The binder covers a largely polar, charged surface of a bacterial cytokinin riboside 5'-monophosphate phosphoribohydrolase. One part of this surface is a helix end and the following loop, rich in arginine and histidine. The other is a second helix end and loop, with both acidic and basic side chains, together with residues from nearby strands. The binder is a 71-residue minibinder that meets this surface with two helices, the loop between them and its N-terminus.

Target sequence: MNICVFLSAADLDERYTEPARAFAELLGKGGHTLVWGGSDKGLMKVVADEVQASGGRLVGISVEFLRQQARAGADEMVITADLSERKAVLLERSDALMVMPGGLGTLDEATEILELRKHRRHDKPVVLLNTAGFYDGLVIQLRRMEQDGFLPVPLDELVFVAEEPDAAMEYLERAVN

Starting binder sequence: LTVPESDPSYPLYRKLRAVIAEVEALNARQDALPDENGPEGDALWAEKKPLRRRIRRKRRRLERNAEEAAQ

The two are predicted to dock like this:
Amino acid sequence: MNICVFLSAADLDERYTEPARAFAELLGKGGHTLVWGGSDKGLMKVVADEVQASGGRLVGISVEFLRQQARAGADEMVITADLSERKAVLLERSDALMVMPGGLGTLDEATEILELRKHRRHDKPVVLLNTAGFYDGLVIQLRRMEQDGFLPVPLDELVFVAEEPDAAMEYLERAVN
Amino acid sequence: LTVPESDPSYPLYRKLRAVIAEVEALNARQDALPDENGPEGDALWAEKKPLRRRIRRKRRRLERNAEEAAQ
Repeated sequence: MNICVFLSAADLDERYTEPARAFAELLGKGGHTLVWGGSDKGLMKVVADEVQASGGRLVGISVEFLRQQARAGADEMVITADLSERKAVLLERSDALMVMPGGLGTLDEATEILELRKHRRHDKPVVLLNTAGFYDGLVIQLRRMEQDGFLPVPLDELVFVAEEPDAAMEYLERAVN
Repeated sequence: LTVPESDPSYPLYRKLRAVIAEVEALNARQDALPDENGPEGDALWAEKKPLRRRIRRKRRRLERNAEEAAQ
């Protein structure tokens, strides 16, 4: 299947890179396709390298102003005009979505795909990878939204919170099939 | 995903775009509802499910065609 991964392009330590690499290995060994932002740097490079090394395919969705950062040797690289189009194509090209630890850009992508799922624009499974408790605060906020009546459906219909990469992959494989 | 008119897969791309347009029309009807999670919203959501399946299958076929042409 095509698995979209939202993640940082930052250089990070082993606490964040090793769980990301472990998920990438499972993705590649499962014969899946990575759909990602297409950059050849930081955590994006770590994940793309491992997917390829483990026998997976790479579909990069980059943007014109980041073209120089686009990974050479991906199986496909799509260049979009702007960030809004890039997010739309990332969703279009995926069967399932994974949200790894990241910054505001990752959170923007995550909340958009949850909002679109909430509005029944897609039914693709969504996972938050809660590496080292990174998303504990976001989960508290999302549960508060549910509790206080800001979500029209149970939170568990919108997102699965996985504590480990293997649980995340198992969920995605079961939920798509 | 775009496919130029000269590509042998262009007829398949046209069919994909047509199914996407059907889903977009259902989305517009859903946006007009007072409650998208009510019975009418559930009915529109059920109508979209087979169309979304067709979109996924046509997209994957286009992807396989592109992969084969690159080999």

All structures and effects on binding described here are computed with a model, and none is measured. Each variant is compared with the baseline, the best design up to that point, which at first is the starting binder.

The first variant, D31V, changes a helix 1 aspartate of the binder that forms a salt bridge with target R121. Think of D31V as a large downgrade to predicted binding. The model can no longer place the binder on the target with confidence, so the valine's contacts are unknown. Loss of the charge pair is a likely cause, and the low helix propensity of valine may add to it. The starting design remains the baseline.

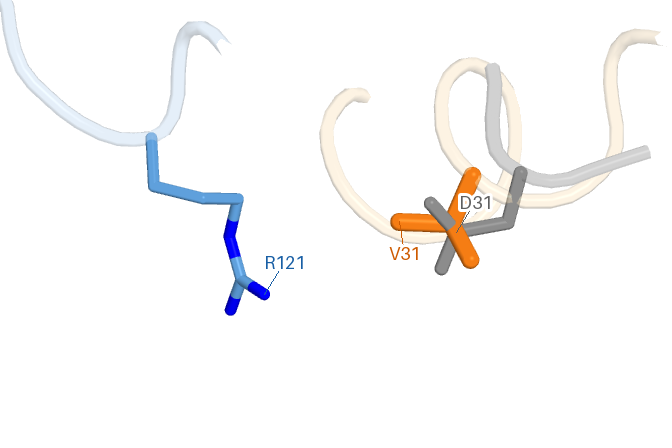
Close-up of D31V, with the old side chain in gray, the new one in orange and target R121 in blue. In every panel, a dashed line is a polar contact in that particular model; the text follows the consensus of the predictions, so the two can differ.

One helical turn earlier, N27F replaces an asparagine that rests against the same target R121. Applied to this binder, N27F is predicted to be highly detrimental to binding. Again no reliable bound arrangement emerges, so contacts cannot explain the result. A phenyl ring may simply be too large for the space beside the arginine. The binder keeps N27.

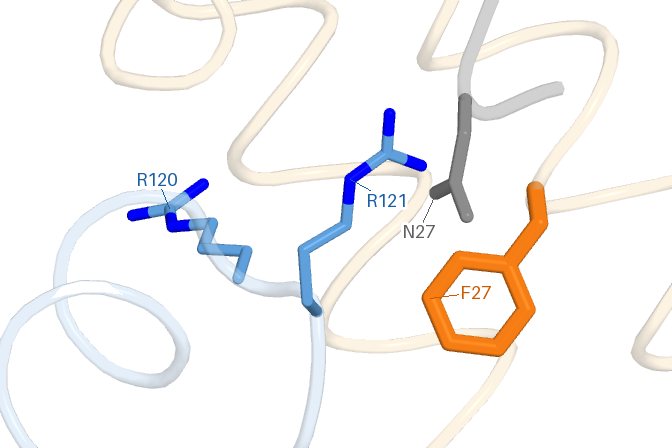
Close-up of N27F with target R120 and R121.

In binder helix 2, R52F exchanges an arginine that makes a salt bridge with target D123 for an aromatic residue. With this change, the binder ends up binding far better in the model. F52 lies against target R121, H122 and D123, while binder E36 loses a backbone hydrogen bond to target R120. The broad, rigid ring probably covers this stretch of loop more effectively than a flexible arginine, whose charge pair must compete with water. Even charged residues offer backbone and methylene groups for a ring to lean on. R52F is carried forward in the new baseline.

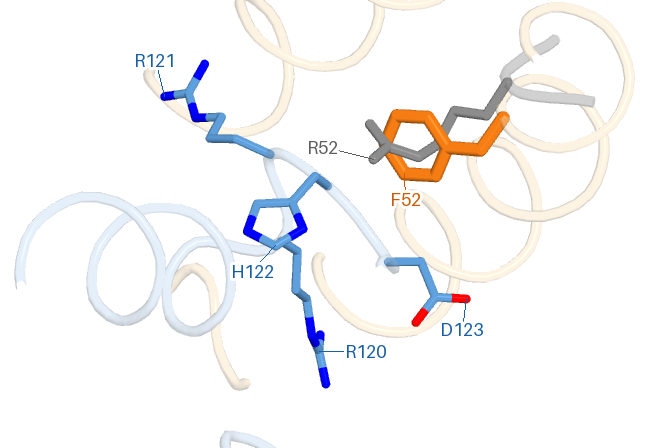
Close-up of R52F with target R120, R121, H122 and D123.

On this background, D31L puts leucine in place of the binder aspartate paired with target R121. Assessed for binding to the target, the variant is predicted to bind less strongly than the baseline. L31 finds no lasting contact with the target, and binder E36 no longer leans on target H119. Leucine suits a helix well, so the feature it shares with valine, the missing negative charge, is the simpler explanation for both results. D31 stays.

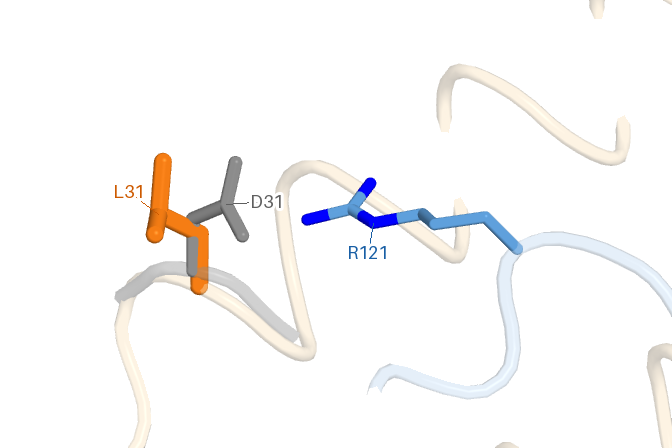
Close-up of D31L with target R121.

L16Y changes a leucine in binder helix 1 that has no consistent contact with the target. If L16Y is made, the binder is expected to bind the target better. The tyrosine forms a hydrogen bond to target E92, while binder R59 gives up its hydrogen bond to the backbone of that residue. A longer side chain with a hydroxyl tip apparently reaches a partner that leucine cannot use. The change is kept, and the baseline becomes L16Y/R52F.

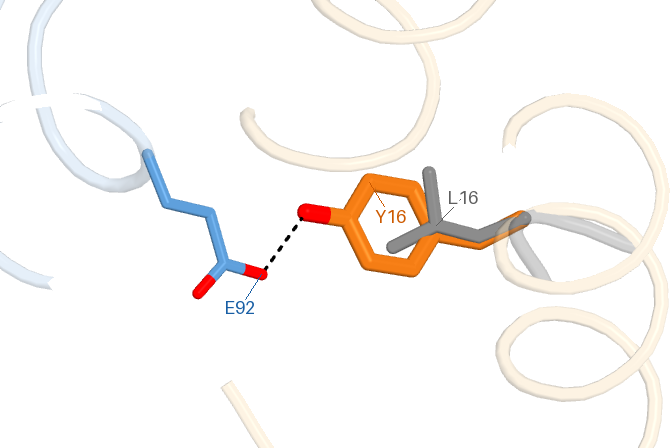
Close-up of L16Y with target E92.

N27Q lengthens the binder side chain lying against target R121 by one methylene and preserves its amide. This change is best read as a downgrade to modelled binding. Q27 still touches R121, and binder E36 regains its backbone hydrogen bond to target R120, so the contacts do not account for the decline. Together with N27F, the result suggests that the position prefers a short side chain. The baseline is unchanged.

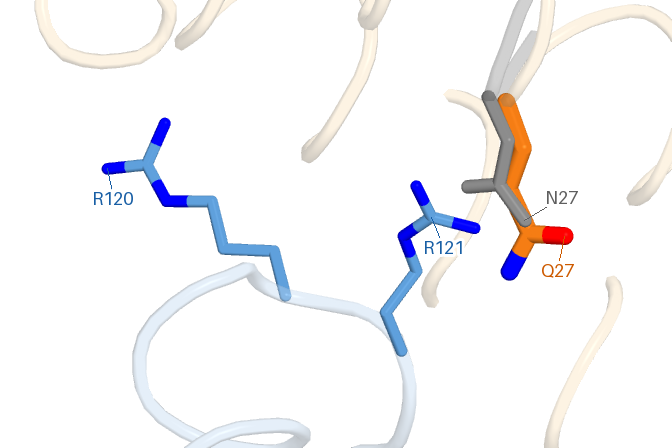
Close-up of N27Q with target R120 and R121.

K48Q replaces a lysine in binder helix 2 that donates a hydrogen bond to the backbone of target R120. In this binder, K48Q is predicted to be very harmful to binding. Q48 only grazes R120, and other binder contacts shift: Q30 trades its hydrogen bond to the target H119 backbone for contact with R120, and E36 stops resting on H119 while gaining a backbone hydrogen bond to R120. Glutamine can also donate hydrogen bonds, but it probably lacks the reach and charge that let lysine hold this carbonyl. K48 is retained.

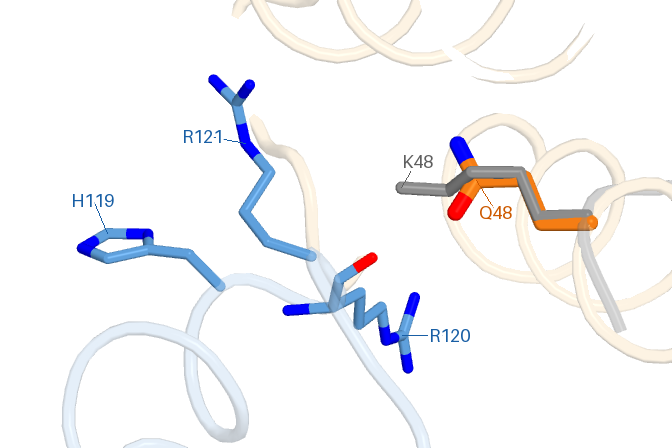
Close-up of K48Q with target H119, R120 and R121.

G41V adds a branched side chain early in binder helix 2, where glycine makes a backbone hydrogen bond to target R120. As for this change, the binder ends up with weaker predicted binding. V41 touches R120 without the hydrogen bond, and binder E36 loses both its hydrogen bond and its packing with target H119. Glycine likely permits a close approach that valine obstructs, disturbing the adjacent binder loop as well. The change is dropped.

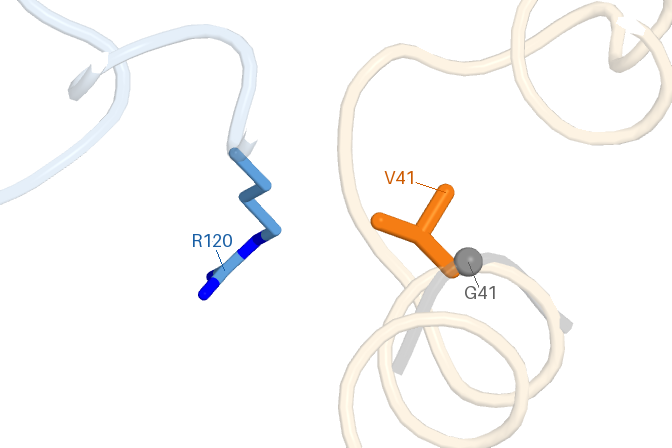
Close-up of G41V with target R120.

Q30Y alters a helix 1 glutamine that, in the baseline, is hydrogen-bonded to the backbone of target H119. When its binding is computed, the variant holds the target less strongly than the baseline does. The tyrosine settles against target R120, and the bond to H119 is gone. The new ring contact seems not to repay the loss of a well-placed amide, and the binder keeps Q30.

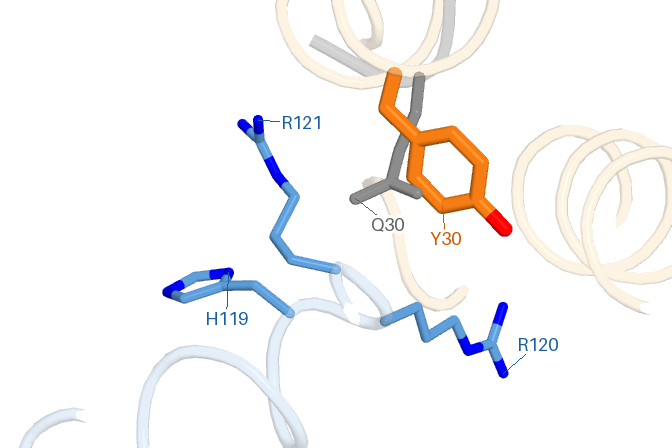
Close-up of Q30Y with target H119, R120 and R121.

In the loop between the binder helices, N37W replaces an asparagine that sits against target P152. If this change is made, the binder is predicted to bind about equally well. W37 keeps the P152 contact and extends to target R120 and V153. The wider contact brings no clear gain, perhaps because holding a large side chain in place on a loop costs about as much as it returns. The baseline retains N37.

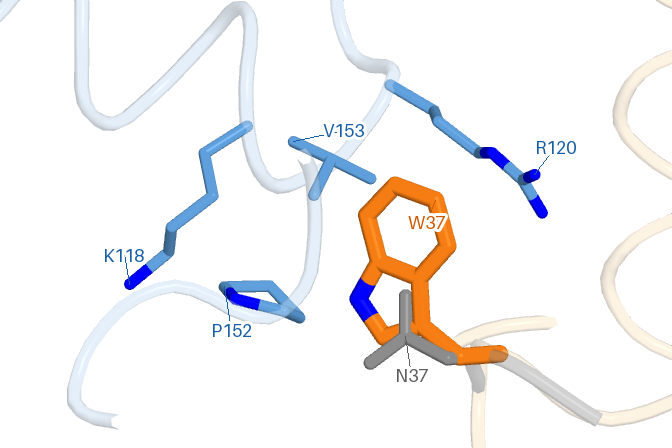
Close-up of N37W with target K118, R120, P152 and V153.

Q30L returns to the binder glutamine bonded to the target H119 backbone and substitutes an aliphatic side chain of similar size. Think of Q30L as a step down in predicted binding. Leucine has no polar group to offer and makes no persistent contact with the target. Both tyrosine and leucine forfeit the backbone hydrogen bond, which points to that bond as the useful feature of Q30. The change is not kept.

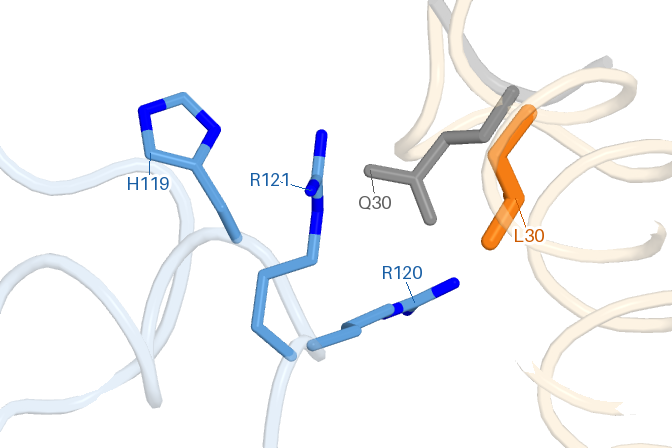
Close-up of Q30L with target H119, R120 and R121.

Near the binder's C-terminus, E67K reverses the charge of a glutamate that lies along target R57 and forms a salt bridge with it. Applied to the baseline, E67K is predicted to be roughly neutral for binding. K67 still lies along R57, now with like charges close together. This pair is plausibly peripheral and well hydrated, so that neither attraction nor repulsion counts for much. With no clear gain, E67 stays.

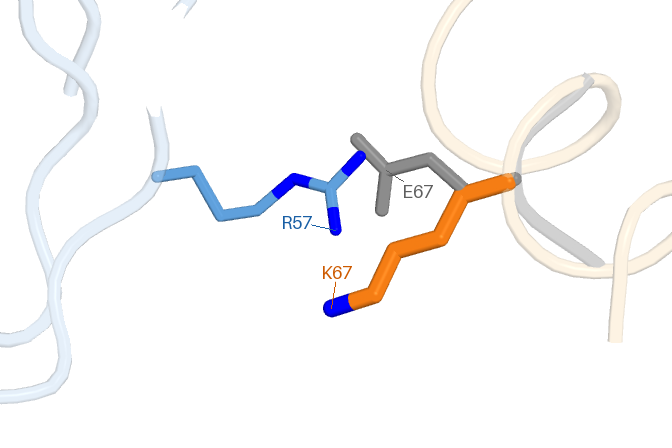
Close-up of E67K with target R57.

F52Q places a polar amide where the binder's phenyl ring covers target R121, H122 and D123. With F52Q, the binder ends up binding worse in the model. Q52 makes a hydrogen bond to the R121 backbone in place of the ring's packing. Elsewhere, binder R59 recovers its bond to the target E92 backbone, and binder N37 leaves target P152. As with the original arginine, a localized polar contact appears to be worth less here than broad coverage of the loop. F52 remains in the baseline.

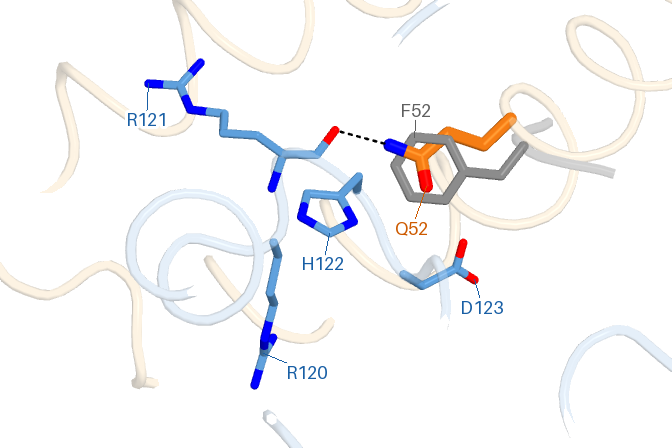
Close-up of F52Q with target R120, R121, H122 and D123.

R56S shortens an arginine in binder helix 2 that rests against target D95. Evaluated against the target, this variant has weaker computed binding than the baseline. Serine makes only marginal contact with D95, although binder R59 again bonds to the target E92 backbone. The arginine probably supplies both reach and a positive charge near the aspartate, even without a defined salt bridge. R56 is kept.

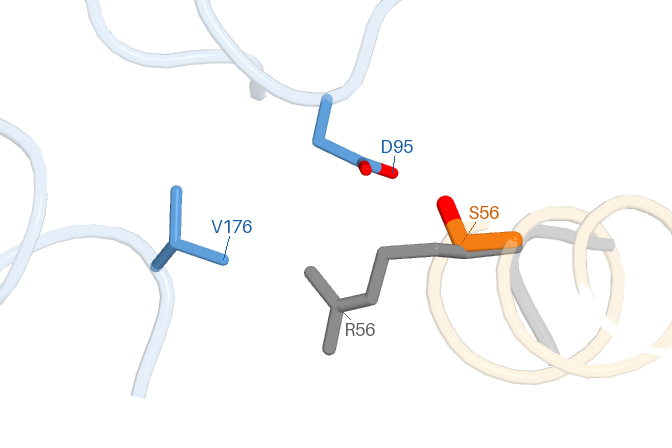
Close-up of R56S with target D95 and V176.

F52V substitutes a small hydrophobic residue for the binder ring that spans target R121, H122 and D123. If F52V is made, the binder is expected to bind far worse. Valine scarcely reaches D123, and the return of the hydrogen bond from binder R59 to the target E92 backbone does not compensate. Hydrophobicity alone thus seems insufficient: the position appears to need enough length to reach the target loop, ideally with a flat face. Valine's poor fit to a helix may also contribute. The baseline stands.

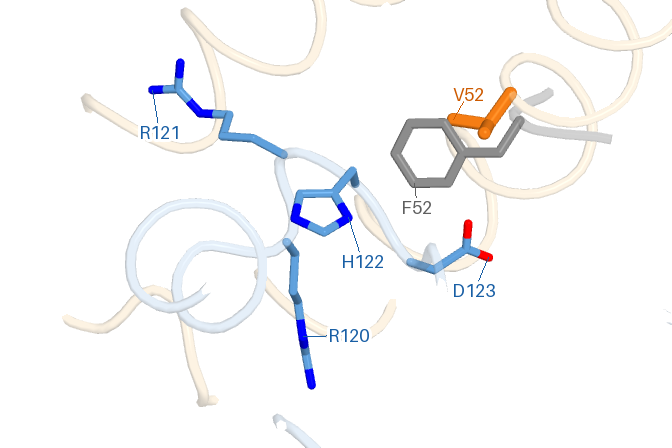
Close-up of F52V with target R120, R121, H122 and D123.

R59P changes a helix 2 arginine of the binder that contacts target R93, donates a hydrogen bond to the S94 backbone and pairs with D95, while lying near the like charge of target K124. The change amounts to a large downgrade in predicted binding. The model yields no dependable complex from which to read new contacts. Proline removes the arginine's functional group and also lacks the backbone NH that a helix needs, so lost contacts and a distorted helix are both plausible causes that this variant cannot separate. R59 stays.

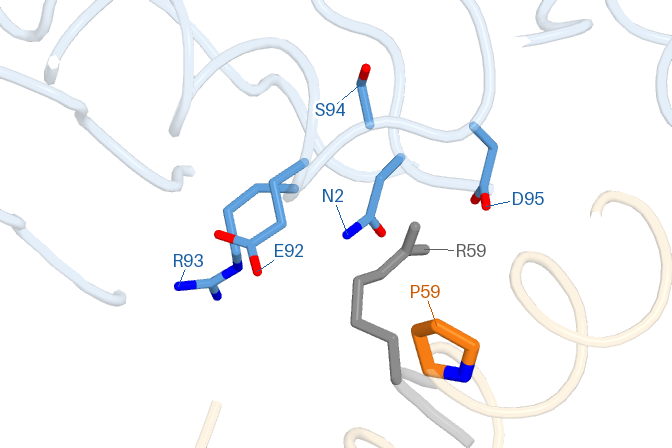
Close-up of R59P with target N2, E92, R93, S94 and D95.

D42G removes the side chain of a binder aspartate that forms a salt bridge with target R120. Applied to this binder, D42G is predicted to be detrimental to binding. Glycine retains only a faint contact with R120. The lost charge pair is the likely reason, although added flexibility early in helix 2 could play a part. The change is not carried forward.

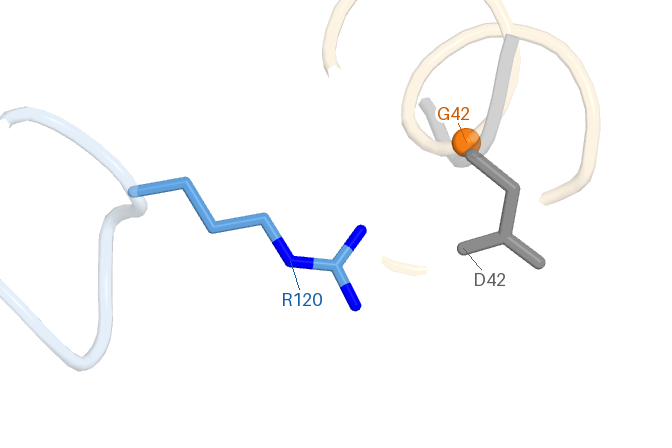
Close-up of D42G with target R120.

D42I replaces the same partner of target R120 with a bulky hydrophobic residue. As for D42I, the binder ends up with poorer modelled binding than the baseline. I42 makes no sustained contact with the target, and binder N37 loses its contact with target P152. Since both a minimal and a bulky uncharged residue fall short, the carboxylate is probably what matters. D42 is retained.

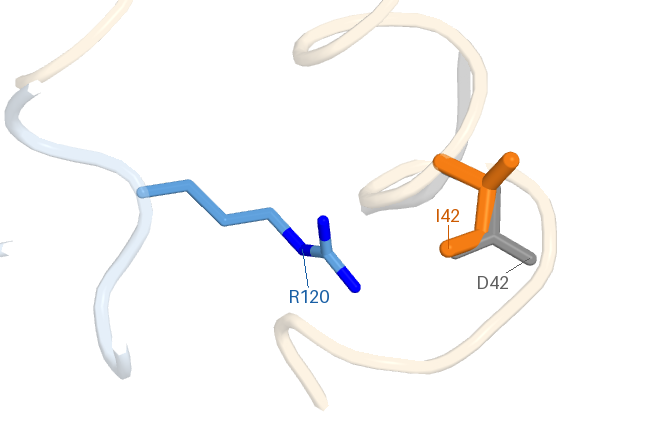
Close-up of D42I with target R120.

The best design overall is L16Y/R52F. It is predicted to bind far better than the starting binder, and its interface is modelled with confidence.

Final binder sequence: LTVPESDPSYPLYRKYRAVIAEVEALNARQDALPDENGPEGDALWAEKKPLFRRIRRKRRRLERNAEEAAQ

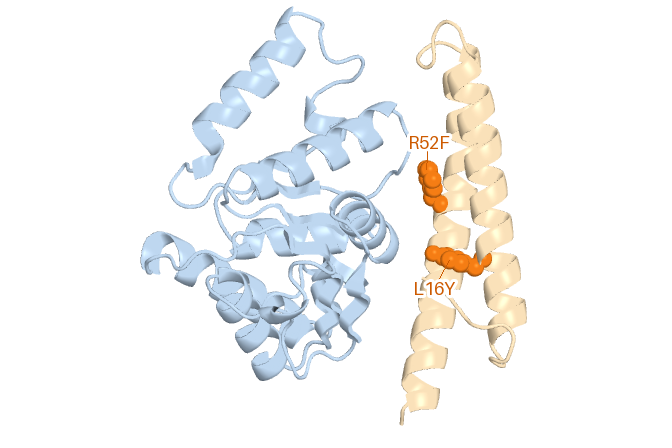
The whole final complex, with the target in pale blue, the binder in pale orange and the side chains changed by L16Y/R52F as orange spheres.

The predictions favor a binder that surrounds the target segment from H119 to D123 with complementary chemistry. Binder position 52 does best with an aromatic ring lying across target R121, H122 and D123, and phenylalanine outperforms arginine, glutamine and valine there. Binder D31 and D42 supply negative charges for target R121 and R120, respectively. Binder Q30 and K48 supply hydrogen-bond donors long enough to reach the backbone of target H119 and R120. The compact binder residues N27 and G41 are preferred to the larger replacements tried.

On the other part of the site, the predictions favor a tyrosine at binder position 16 to reach target E92, and arginines at binder positions 56 and 59 beside target D95, though the evidence at 59 comes only from proline. Binder L1, E36, W45, R60 and E63 also contact the target, but no variant tests them directly. Binder positions 37 and 67 tolerate tryptophan and lysine, respectively, without a clear predicted gain. The changes to avoid, according to the model, are those that swap the binder's partners for target H119, R120 and R121 from polar to hydrophobic, add bulk at binder positions 27 or 41, shorten the side chains at 48, 52 or 56, or put proline within helix 2.